# Fitting a nanobody to a sheet and its loops on elongation factor P

A site built from strands and loops poses a mixed chemical problem. This one, on elongation factor P from Alphaproteobacteria, sets greasy side chains among hydroxyls, charges and glycine-rich backbone. A binder has to cover the nonpolar parts without stranding polar groups away from water.

Target sequence: MTRALFLLAGLAACAPAQPIKPVPGGEIGVLQQGFYVCELPGDATGPAGIRQDAQDFSVHNGSRYSTSEGRGTYLLTGDFVVMTSGPKKGQQFRQLSNNFLRELNANGKETDLRCVRRVQNNR

Starting nanobody (VHH): QWQLVESGGGLVQAGGSLRLSCTASGFTLSSAISGWYRQTAGNEREWVAFILEDGDIVYADSVKGRFTISRDNAKNTVYLQMNSLKPEDTAVYYCAAFDLKRLESSWGQGTPVTVSS

A model of the two together, with the target as the first chain:
């Protein structure tokens, strides 16, 4: 009896697959949670990357991050990240992938610093 | 509804000044991160200046010393005073506000600024 009332009209309310094109800066987003390991590039004669342990941070829910020095918040819009409070306040990144951030200087240009979310490997 | 209304853009000669205004309705700017982005014709996007939740201000290096961001809480309005304008400041300027507690953002429609040489 109630089967006819489950008609496709309710299913037609599925949001269109097409996202609204973002304005510059985009919609507010969230980073993948986890631990981000930061490195500078190595030189031609040294290791592939030079760890920057003091730059490392963890991402938590609710647009929050933490370091060994304390906690803070971040803003992600489009691919742009700015740390909005806490020990990294003012630091900026471009999100290159779900796991990969490139630092930006104050002019919005990429620096050499890369921060990559550590994935649980081997098992 | 959260709305941001921008004004003050236009055409100005190099070395001149403009003041952009952005008035919020439906939310309180003093409890949000607010500020300005700009986008050039080359599709370069860059943030310009923000007032953070604790009132601290951050400027992009390219505008530091020439631009001043301020907020009038009684008018629920954020301003960008742009002095010593250069042709490279030519862009569409967007006002934005971000509420990190609610994970919400609001954007103005953009106001064009053209700086002629």
């Amino acid at each position: 009896m109630t089967r006819a009332l489950f008609l496709l009209a309710g299913l037609a309310a599925c949001a269109p697959a097409q996202p609204i094109k973002p304005v510059p800066g985009g919609e507010i987003g969230v980073l993948q949670q986890g631990f981000y390991v930061c490195e500078l590039p190595g030189d031609a004669t040294g290791p592939a990357g030079i760890r920057q342990d003091a730059q490392d941070f963890s991402v938590h829910n609710g647009s929050r991050y933490s370091t060994s020095e304390g906690r803070g918040t971040y803003l992600l819009t489009g691919d742009f990240v700015v740390m909005t409070s806490g020990p990294k306040k003012g630091q900026q990144f471009r999100q290159l992938s779900n796991n990969f951030l490139r630092e930006l200087n104050a002019n919005g240009k990429e620096t050499d610093l890369r921060c990559v979310r550590r994935v649980q490997n081997n098992r | 509804q959260w709305q941001l209304v921008e004004s003050g853009g236009g055409l100005v000669q190099a070395g001149g000044s403009l003041r952009l205004s952005c008035t919020a309705s439906g939310f309180t700017l003093s409890s949000a991160i607010s500020g300005w982005y700009r986008q050039t014709a080359g599709n370069e996007r860059e943030w310009v200046a923000f007032i953070l939740e604790d009132g601290d201000i951050v400027y992009a290096d390219s505008v530091k010393g020439r631009f001043t961001i301020s907020r009038d809480n009684a008018k629920n309005t954020v301003y960008l005073q742009m002095n010593s304008l250069k042709p490279e400041d030519t862009a569409v300027y967007y006002c934005a506000a971000f509420d990190l507690k609610r994970l919400e953002s609001s954007w103005g429609q953009g106001t064009p600024v053209t700086v002629s040489s």

Numbering runs sequentially along each chain and follows no antibody scheme. All structures and outcomes were computed, and none was confirmed by experiment. Each candidate was made from, and compared with, the best design so far, called the incumbent. Every swap was in the binder's complementarity-determining regions (CDRs).

## 1. Ser105Asn

There was reason to expect that Ser105Asn weakened binding. This CDR3 swap replaced a small hydroxyl with a longer amide. Neither the start nor the candidate could be placed reliably on the target, so no contact explained the result.

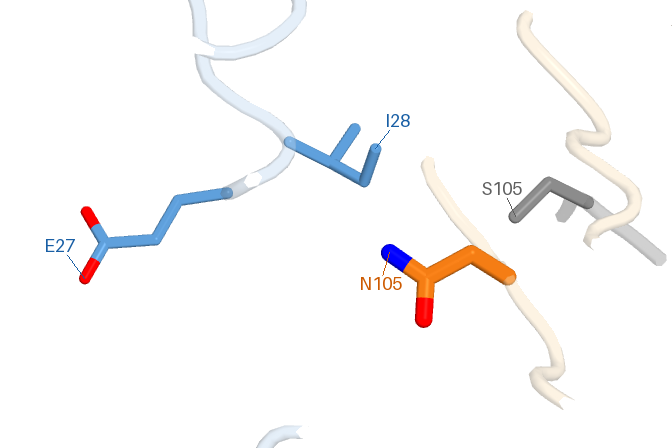
Ser105Asn is shown near target Glu27 and Ile28, with the old side chain gray, the new one orange and target residues blue. Dashes in these pictures mark polar contacts in a single prediction; the text counts only contacts that most of the models share.

## 2. Leu52Tyr/Phe98Ser/Ser105Phe

The computed interface for Leu52Tyr/Phe98Ser/Ser105Phe was likely worse than the incumbent's. CDR2 gained an aromatic ring, while CDR3 lost one and gained another. The binder's placement remained uncertain, and no single swap could be blamed.

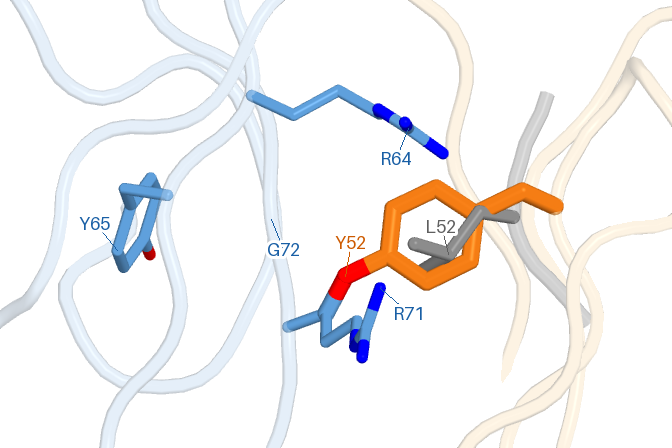
Leu52Tyr is shown with target Arg64, Tyr65, Arg71 and Gly72, the old binder overlaid on the new pose.

## 3. Phe98Val/Asp99Leu/Glu104Tyr

Phe98Val/Asp99Leu/Glu104Tyr was flagged in the prediction as probably looser than the incumbent. It removed two negative charges from CDR3 and relocated aromatic bulk, but yielded no dependable contacts to interpret.

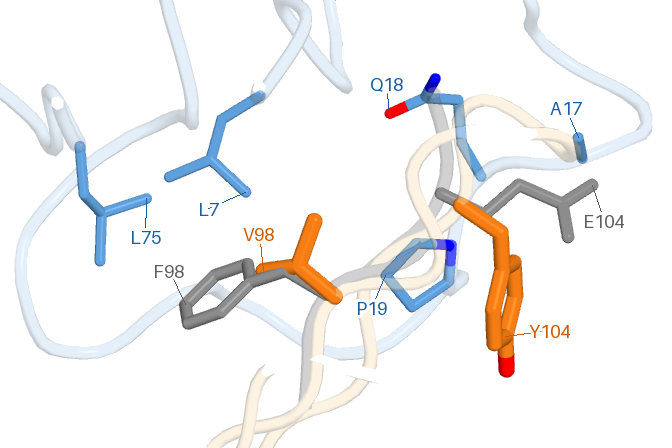
Phe98Val and Glu104Tyr are shown with target Leu7, Ala17, Gln18, Pro19 and Leu75, the old binder overlaid on the new pose.

## 4. Asp99Glu

When Asp99Glu was evaluated, the candidate was predicted to bind about as tightly as the incumbent. The CDR3 side chain kept its charge and grew by one methylene. The binding geometry stayed unresolved, and the swap was not kept.

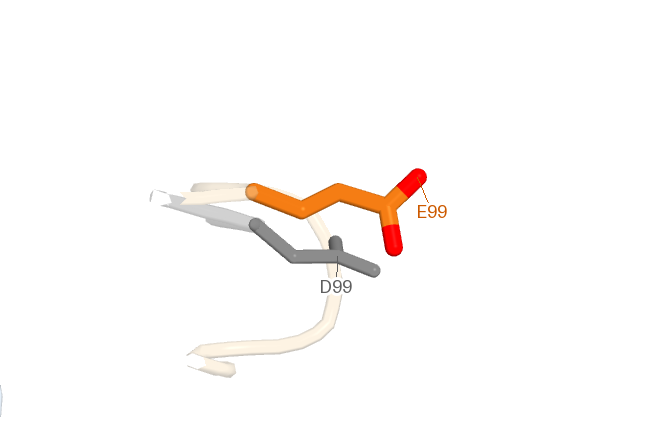
Asp99Glu is shown with no target residue close enough to draw.

## 5. Ser105Leu

The next change was Ser105Leu, and the predicted outcome for binding was a decline. Polar and greasy replacements had now both fared worse at this CDR3 position. Their larger size may have mattered, although no trustworthy structure supported that inference.

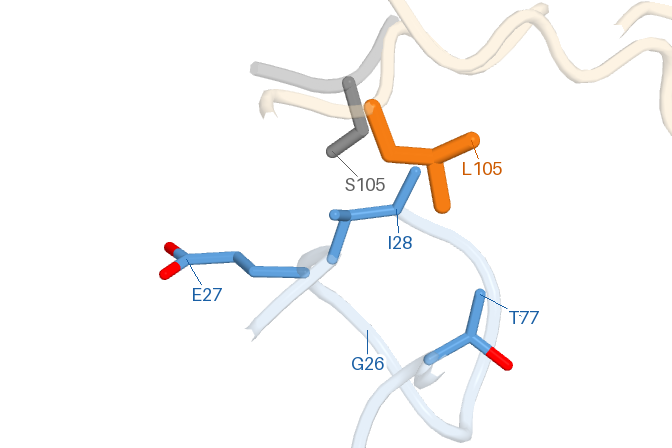
Ser105Leu is shown with target Gly26, Glu27, Ile28 and Thr77, the old binder overlaid on the new pose.

## 6. Ile33Ser/Asp56Gln/Asp99Val

Ile33Ser/Asp56Gln/Asp99Val was expected to make binding weaker. It put a small polar residue in CDR1 and removed an acid from each of CDR2 and CDR3. With no settled placement, the cause stayed unknown, and the start remained the incumbent.

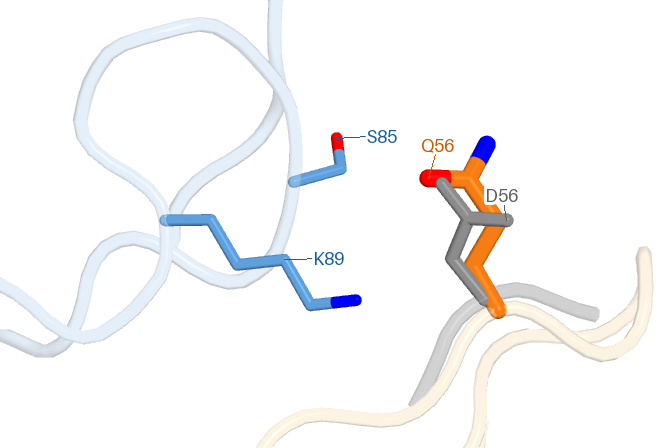
Asp56Gln is shown with target Ser85 and Lys89, the old binder overlaid on the new pose.

## 7. Ile33Thr/Leu52Pro/Leu100His

The modelled interface for Ile33Thr/Leu52Pro/Leu100His was likely far better than the incumbent's. The three aliphatic residues had offered no reliable contacts, but the binder now took a definite position. In CDR1, Thr33 lay against target Leu75 and Thr84, and in CDR2, Pro52 rested on target Ser85. In CDR3, His100 met target Thr73, hydrogen-bonded to the backbone of target Gly62, and used its own backbone to bond with target Arg64.

A histidine ring can both pack and hydrogen-bond, whereas leucine's side chain can only pack, which plausibly suited this junction of strand and loop. The swaps arrived together, however, so none could take sole credit. All three were carried forward.

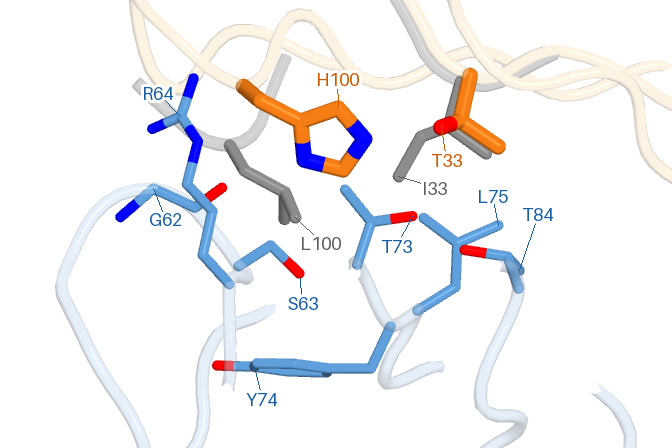
Leu100His and Ile33Thr are shown with target Gly62, Ser63, Arg64, Thr73, Leu75 and Thr84, the old binder overlaid on the new pose.

## 8. Val58Glu

The prediction flagged Val58Glu as probably far looser than the incumbent. In CDR2, Val58 had sat against target Thr84 and Lys89, and with glutamate the complex was no longer well defined. An acid beside a lysine can look attractive, but the cost of partly burying a charge may have outweighed any attraction.

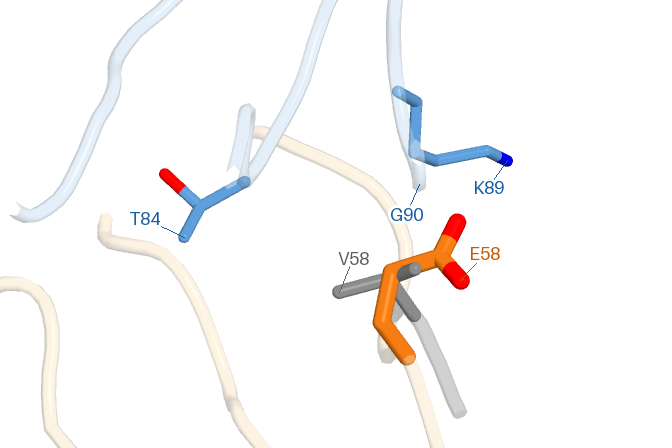
Val58Glu is shown with target Thr84, Lys89 and Gly90.

## 9. Thr33Leu/Phe50Trp/Pro52Thr

Evaluating Thr33Leu/Phe50Trp/Pro52Thr gave a binder predicted to be much looser than the incumbent. Binder Thr33 and Phe50 had shared target Leu75 and Thr84, while binder Pro52 covered target Ser85. The candidate had no reliable placement. Enlarging two residues over one patch may have crowded it, though this candidate could not separate the three effects.

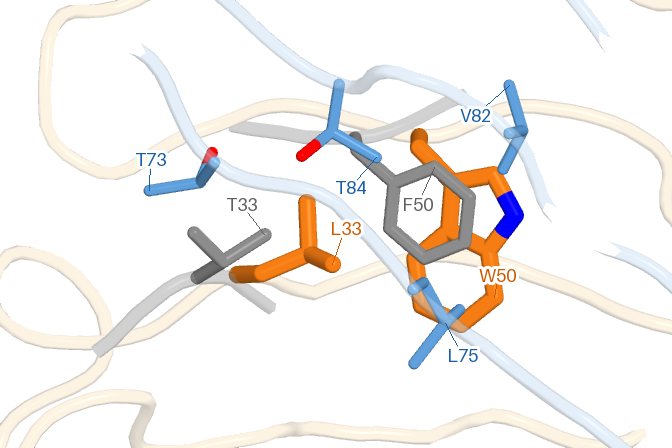
Thr33Leu and Phe50Trp are shown with target Thr73, Leu75, Val82 and Thr84.

## 10. Pro52Gln

The binder received Pro52Gln, and its computed binding declined. Glutamine kept this CDR2 position's contact with target Ser85 and added both packing and a hydrogen bond to the backbone at target Thr84. Elsewhere, binder Arg45, Leu103 and Ser105 gained contacts with target Pro24, Val30 and Gly26, respectively.

Against those gains, binder Thr33 came off target Leu75 and Thr84, and binder Asp56 stopped packing against target Lys89. The longer side chain may have made its bond at the expense of its neighbors' fit. Proline was retained.

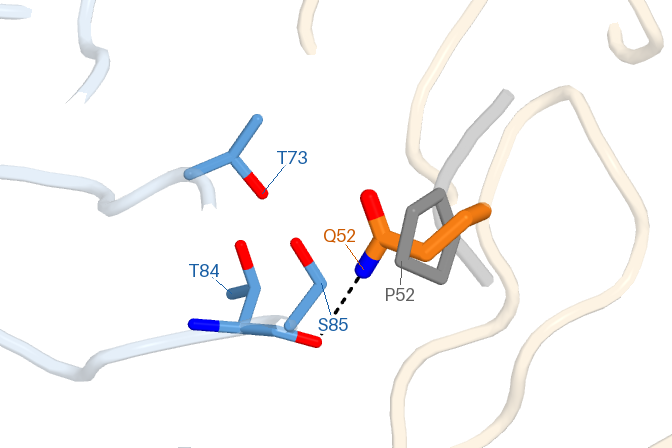
Pro52Gln is shown with target Thr73, Thr84 and Ser85.

## 11. Asp56Gln/Ile57Asp/His100Ser

There was reason to expect much weaker binding from Asp56Gln/Ile57Asp/His100Ser. In CDR2, Asp56 had formed a salt bridge with target Lys89, and the backbone of neighboring Ile57 had hydrogen-bonded to that same residue. In CDR3, His100 had engaged target Gly62, Arg64 and Thr73. Moving the charge and removing the ring altered two regions at once, and either could explain why the candidate found no settled position.

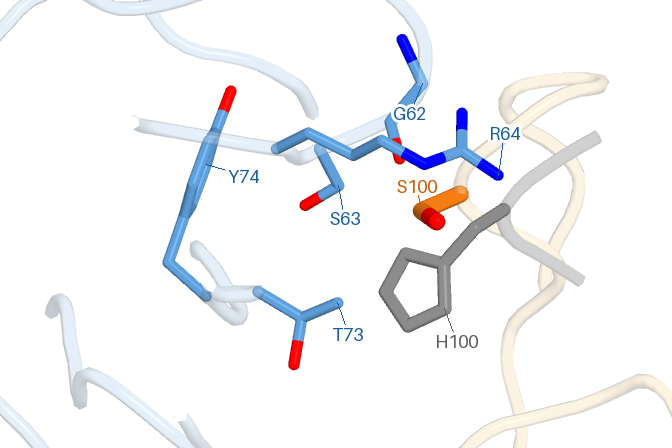
His100Ser is shown with target Gly62, Ser63, Arg64, Thr73 and Tyr74, the variant overlaid on the earlier design's pose.

## 12. Val58Tyr/Phe98Met/Leu103Ser

The predicted interface for Val58Tyr/Phe98Met/Leu103Ser was likely worse than the incumbent's. In CDR2, Tyr58 kept target Lys89 but traded target Thr84 for Val82 and Gly90. In CDR3, Met98 held target Ser63 and Leu75 but lost target Ile28, while binder Ser103 replaced packing against target Gly62 with a hydrogen bond to its backbone.

Binder Phe50 gained target Val82, but framework Trp47 lost both that residue and target Gln92, including a hydrogen bond. Poorer aromatic packing was a plausible cause, though it could not be assigned to one swap.

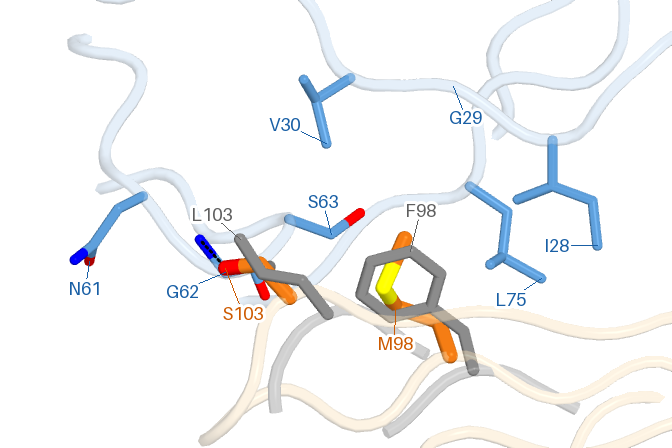
Phe98Met and Leu103Ser are shown with target Ile28, Val30, Gly62, Ser63 and Leu75.

## 13. Phe50Tyr

Phe50Tyr was flagged as probably far looser than the incumbent in the modelling. The CDR2 ring still covered target Leu75 and Thr84 and now reached target Val82. Binder Arg45 gained target Pro24, while binder Thr33 lost target Leu75. These modest changes did not explain so large a drop. One possibility was that the added hydroxyl was shielded from water without finding a partner.

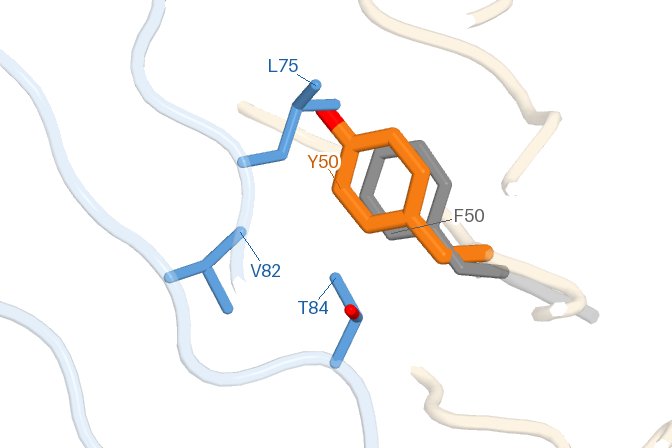
Phe50Tyr is shown with target Leu75, Val82 and Thr84.

## 14. Ser106Val

With Ser106Val under evaluation, predicted binding was about as tight as the incumbent's. This CDR3 serine had only grazed target Ile28, and valine made no lasting contact. Binder His100 exchanged its hydrogen bond to target Gly62 for bonds to target Ser63 and Tyr74, and packing changed around binder Thr33, Phe50 and Phe98. The position appeared peripheral, and serine stayed.

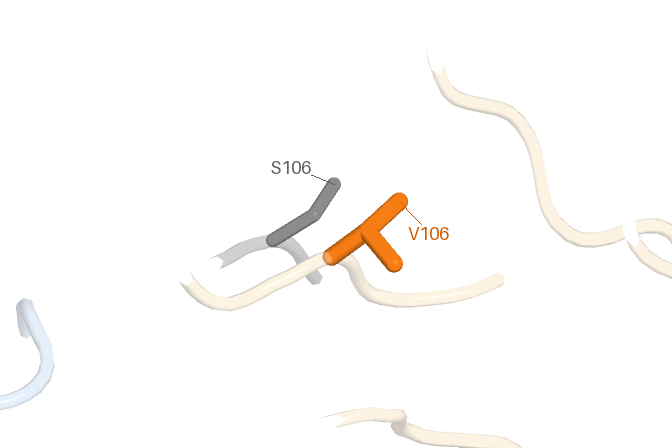
Ser106Val is shown with no target residue close enough to draw.

## 15. Pro52Thr

The next change was Pro52Thr, and the predicted outcome for binding was an improvement. Where proline had touched target Ser85, threonine lay against target Thr84. Binder Asp56 moved its packing from target Lys89 to Ser85, and binder Arg45 left target Gly25.

A short, branched side chain may have fitted CDR2 to this strand better than rigid proline or long glutamine. Thr52 was carried forward. The result also suggested that candidate 9 had suffered from its other swaps, or from their combination with this one.

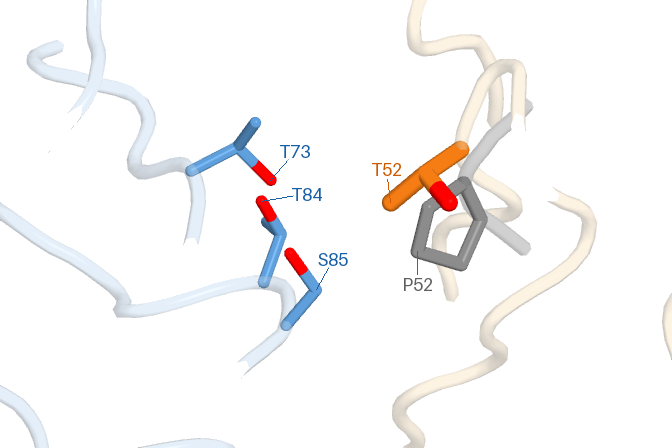
Pro52Thr is shown with target Thr73, Thr84 and Ser85.

## 16. Phe50Ile/Glu53Lys/Ser105Arg

Phe50Ile/Glu53Lys/Ser105Arg was expected to weaken binding greatly. In CDR2, Phe50 had covered target Leu75 and Thr84, and binder Glu53 had formed a salt bridge with target Arg64. In CDR3, Ser105 had nestled against target Ile28 and hydrogen-bonded to its backbone. The candidate could not be placed with confidence. Loss of the ring, repulsion between positive charges and crowding by arginine were all possible causes.

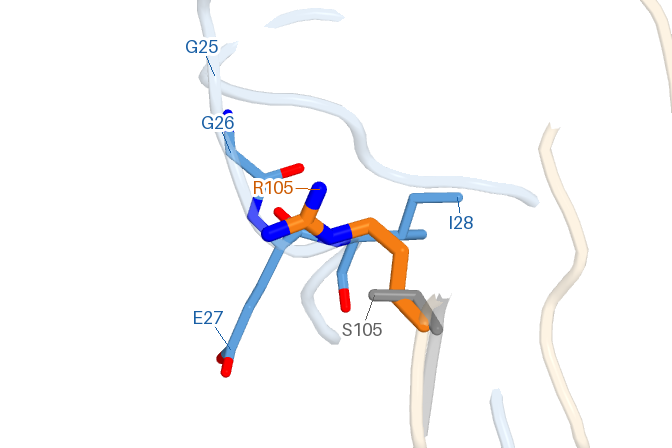
Ser105Arg is shown with target Gly25, Gly26, Glu27 and Ile28, the variant overlaid on the earlier design's pose.

## 17. Glu104Arg

The computed interface for Glu104Arg was likely better than the incumbent's. This CDR3 glutamate had made no consistent contact, and arginine only brushed target Ile28, but the binder shifted. Binder Phe98 reached target Thr77, and binder His100 gained packing and a hydrogen bond with target Ser63. In exchange, binder Tyr37 lost its contacts with target Thr77, and binder Glu53 lost its salt bridge to target Arg64.

The benefit of reversing the charge seemed indirect, since arginine's own contact did not account for it. The swap was kept.

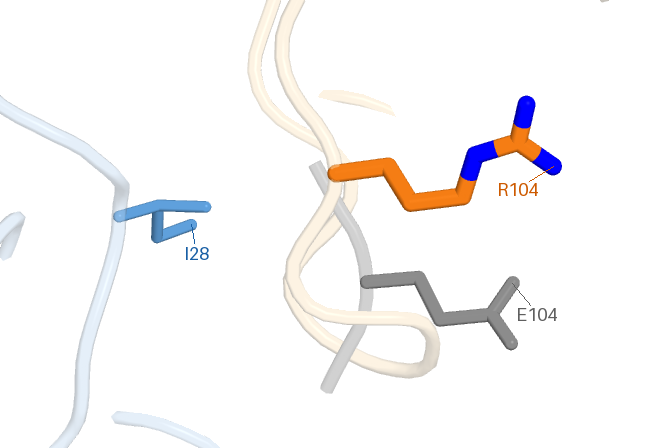
Glu104Arg is shown with target Ile28.

## The resulting design and the target's preferences

Candidate 17 ranked best in the series, with predicted binding far better than the start's. It carried Ile33Thr/Leu52Thr/Leu100His/Glu104Arg and had a confidently modelled interface.

Final sequence: QWQLVESGGGLVQAGGSLRLSCTASGFTLSSATSGWYRQTAGNEREWVAFITEDGDIVYADSVKGRFTISRDNAKNTVYLQMNSLKPEDTAVYYCAAFDHKRLRSSWGQGTPVTVSS

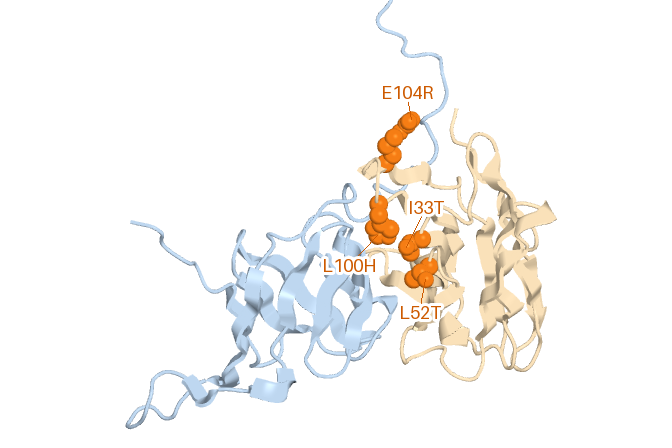
The whole final complex is shown with the target pale blue, the binder pale orange and the side chains that differ from the start as orange spheres.

The predictions favored a cluster of binder rings around target Leu75: Phe50, Phe98 and His100. The latter two also met target Ile28, and the histidine supplied a hydrogen bond to target Ser63. Beside them, the binder's aliphatic Leu103 covered target Ile28 and Val30.

In CDR2, the predictions favored compact side chains against target Thr84, with threonine at binder position 52 and nonpolar valine at 58. Binder Asp56 rested on target Ser85, and the backbone of binder Ile57 bonded to target Lys89. The binder's framework took part too. Its Trp47 lay against target Phe80, Val82 and Gln92, hydrogen-bonding to the last, while its Asp61, Tyr94 and Trp107 touched target Ala106, Pro22 and Pro24, respectively.

Single swaps argued against a ring hydroxyl at binder position 50, a long amide at 52, an acid at 58 and, in the poorly placed starting design, larger residues at 105. Arginine was preferred to glutamate at 104. Extra contacts alone did not ensure a gain, and the predictions generally favored side chains that fitted without disturbing the packing over the target's strands.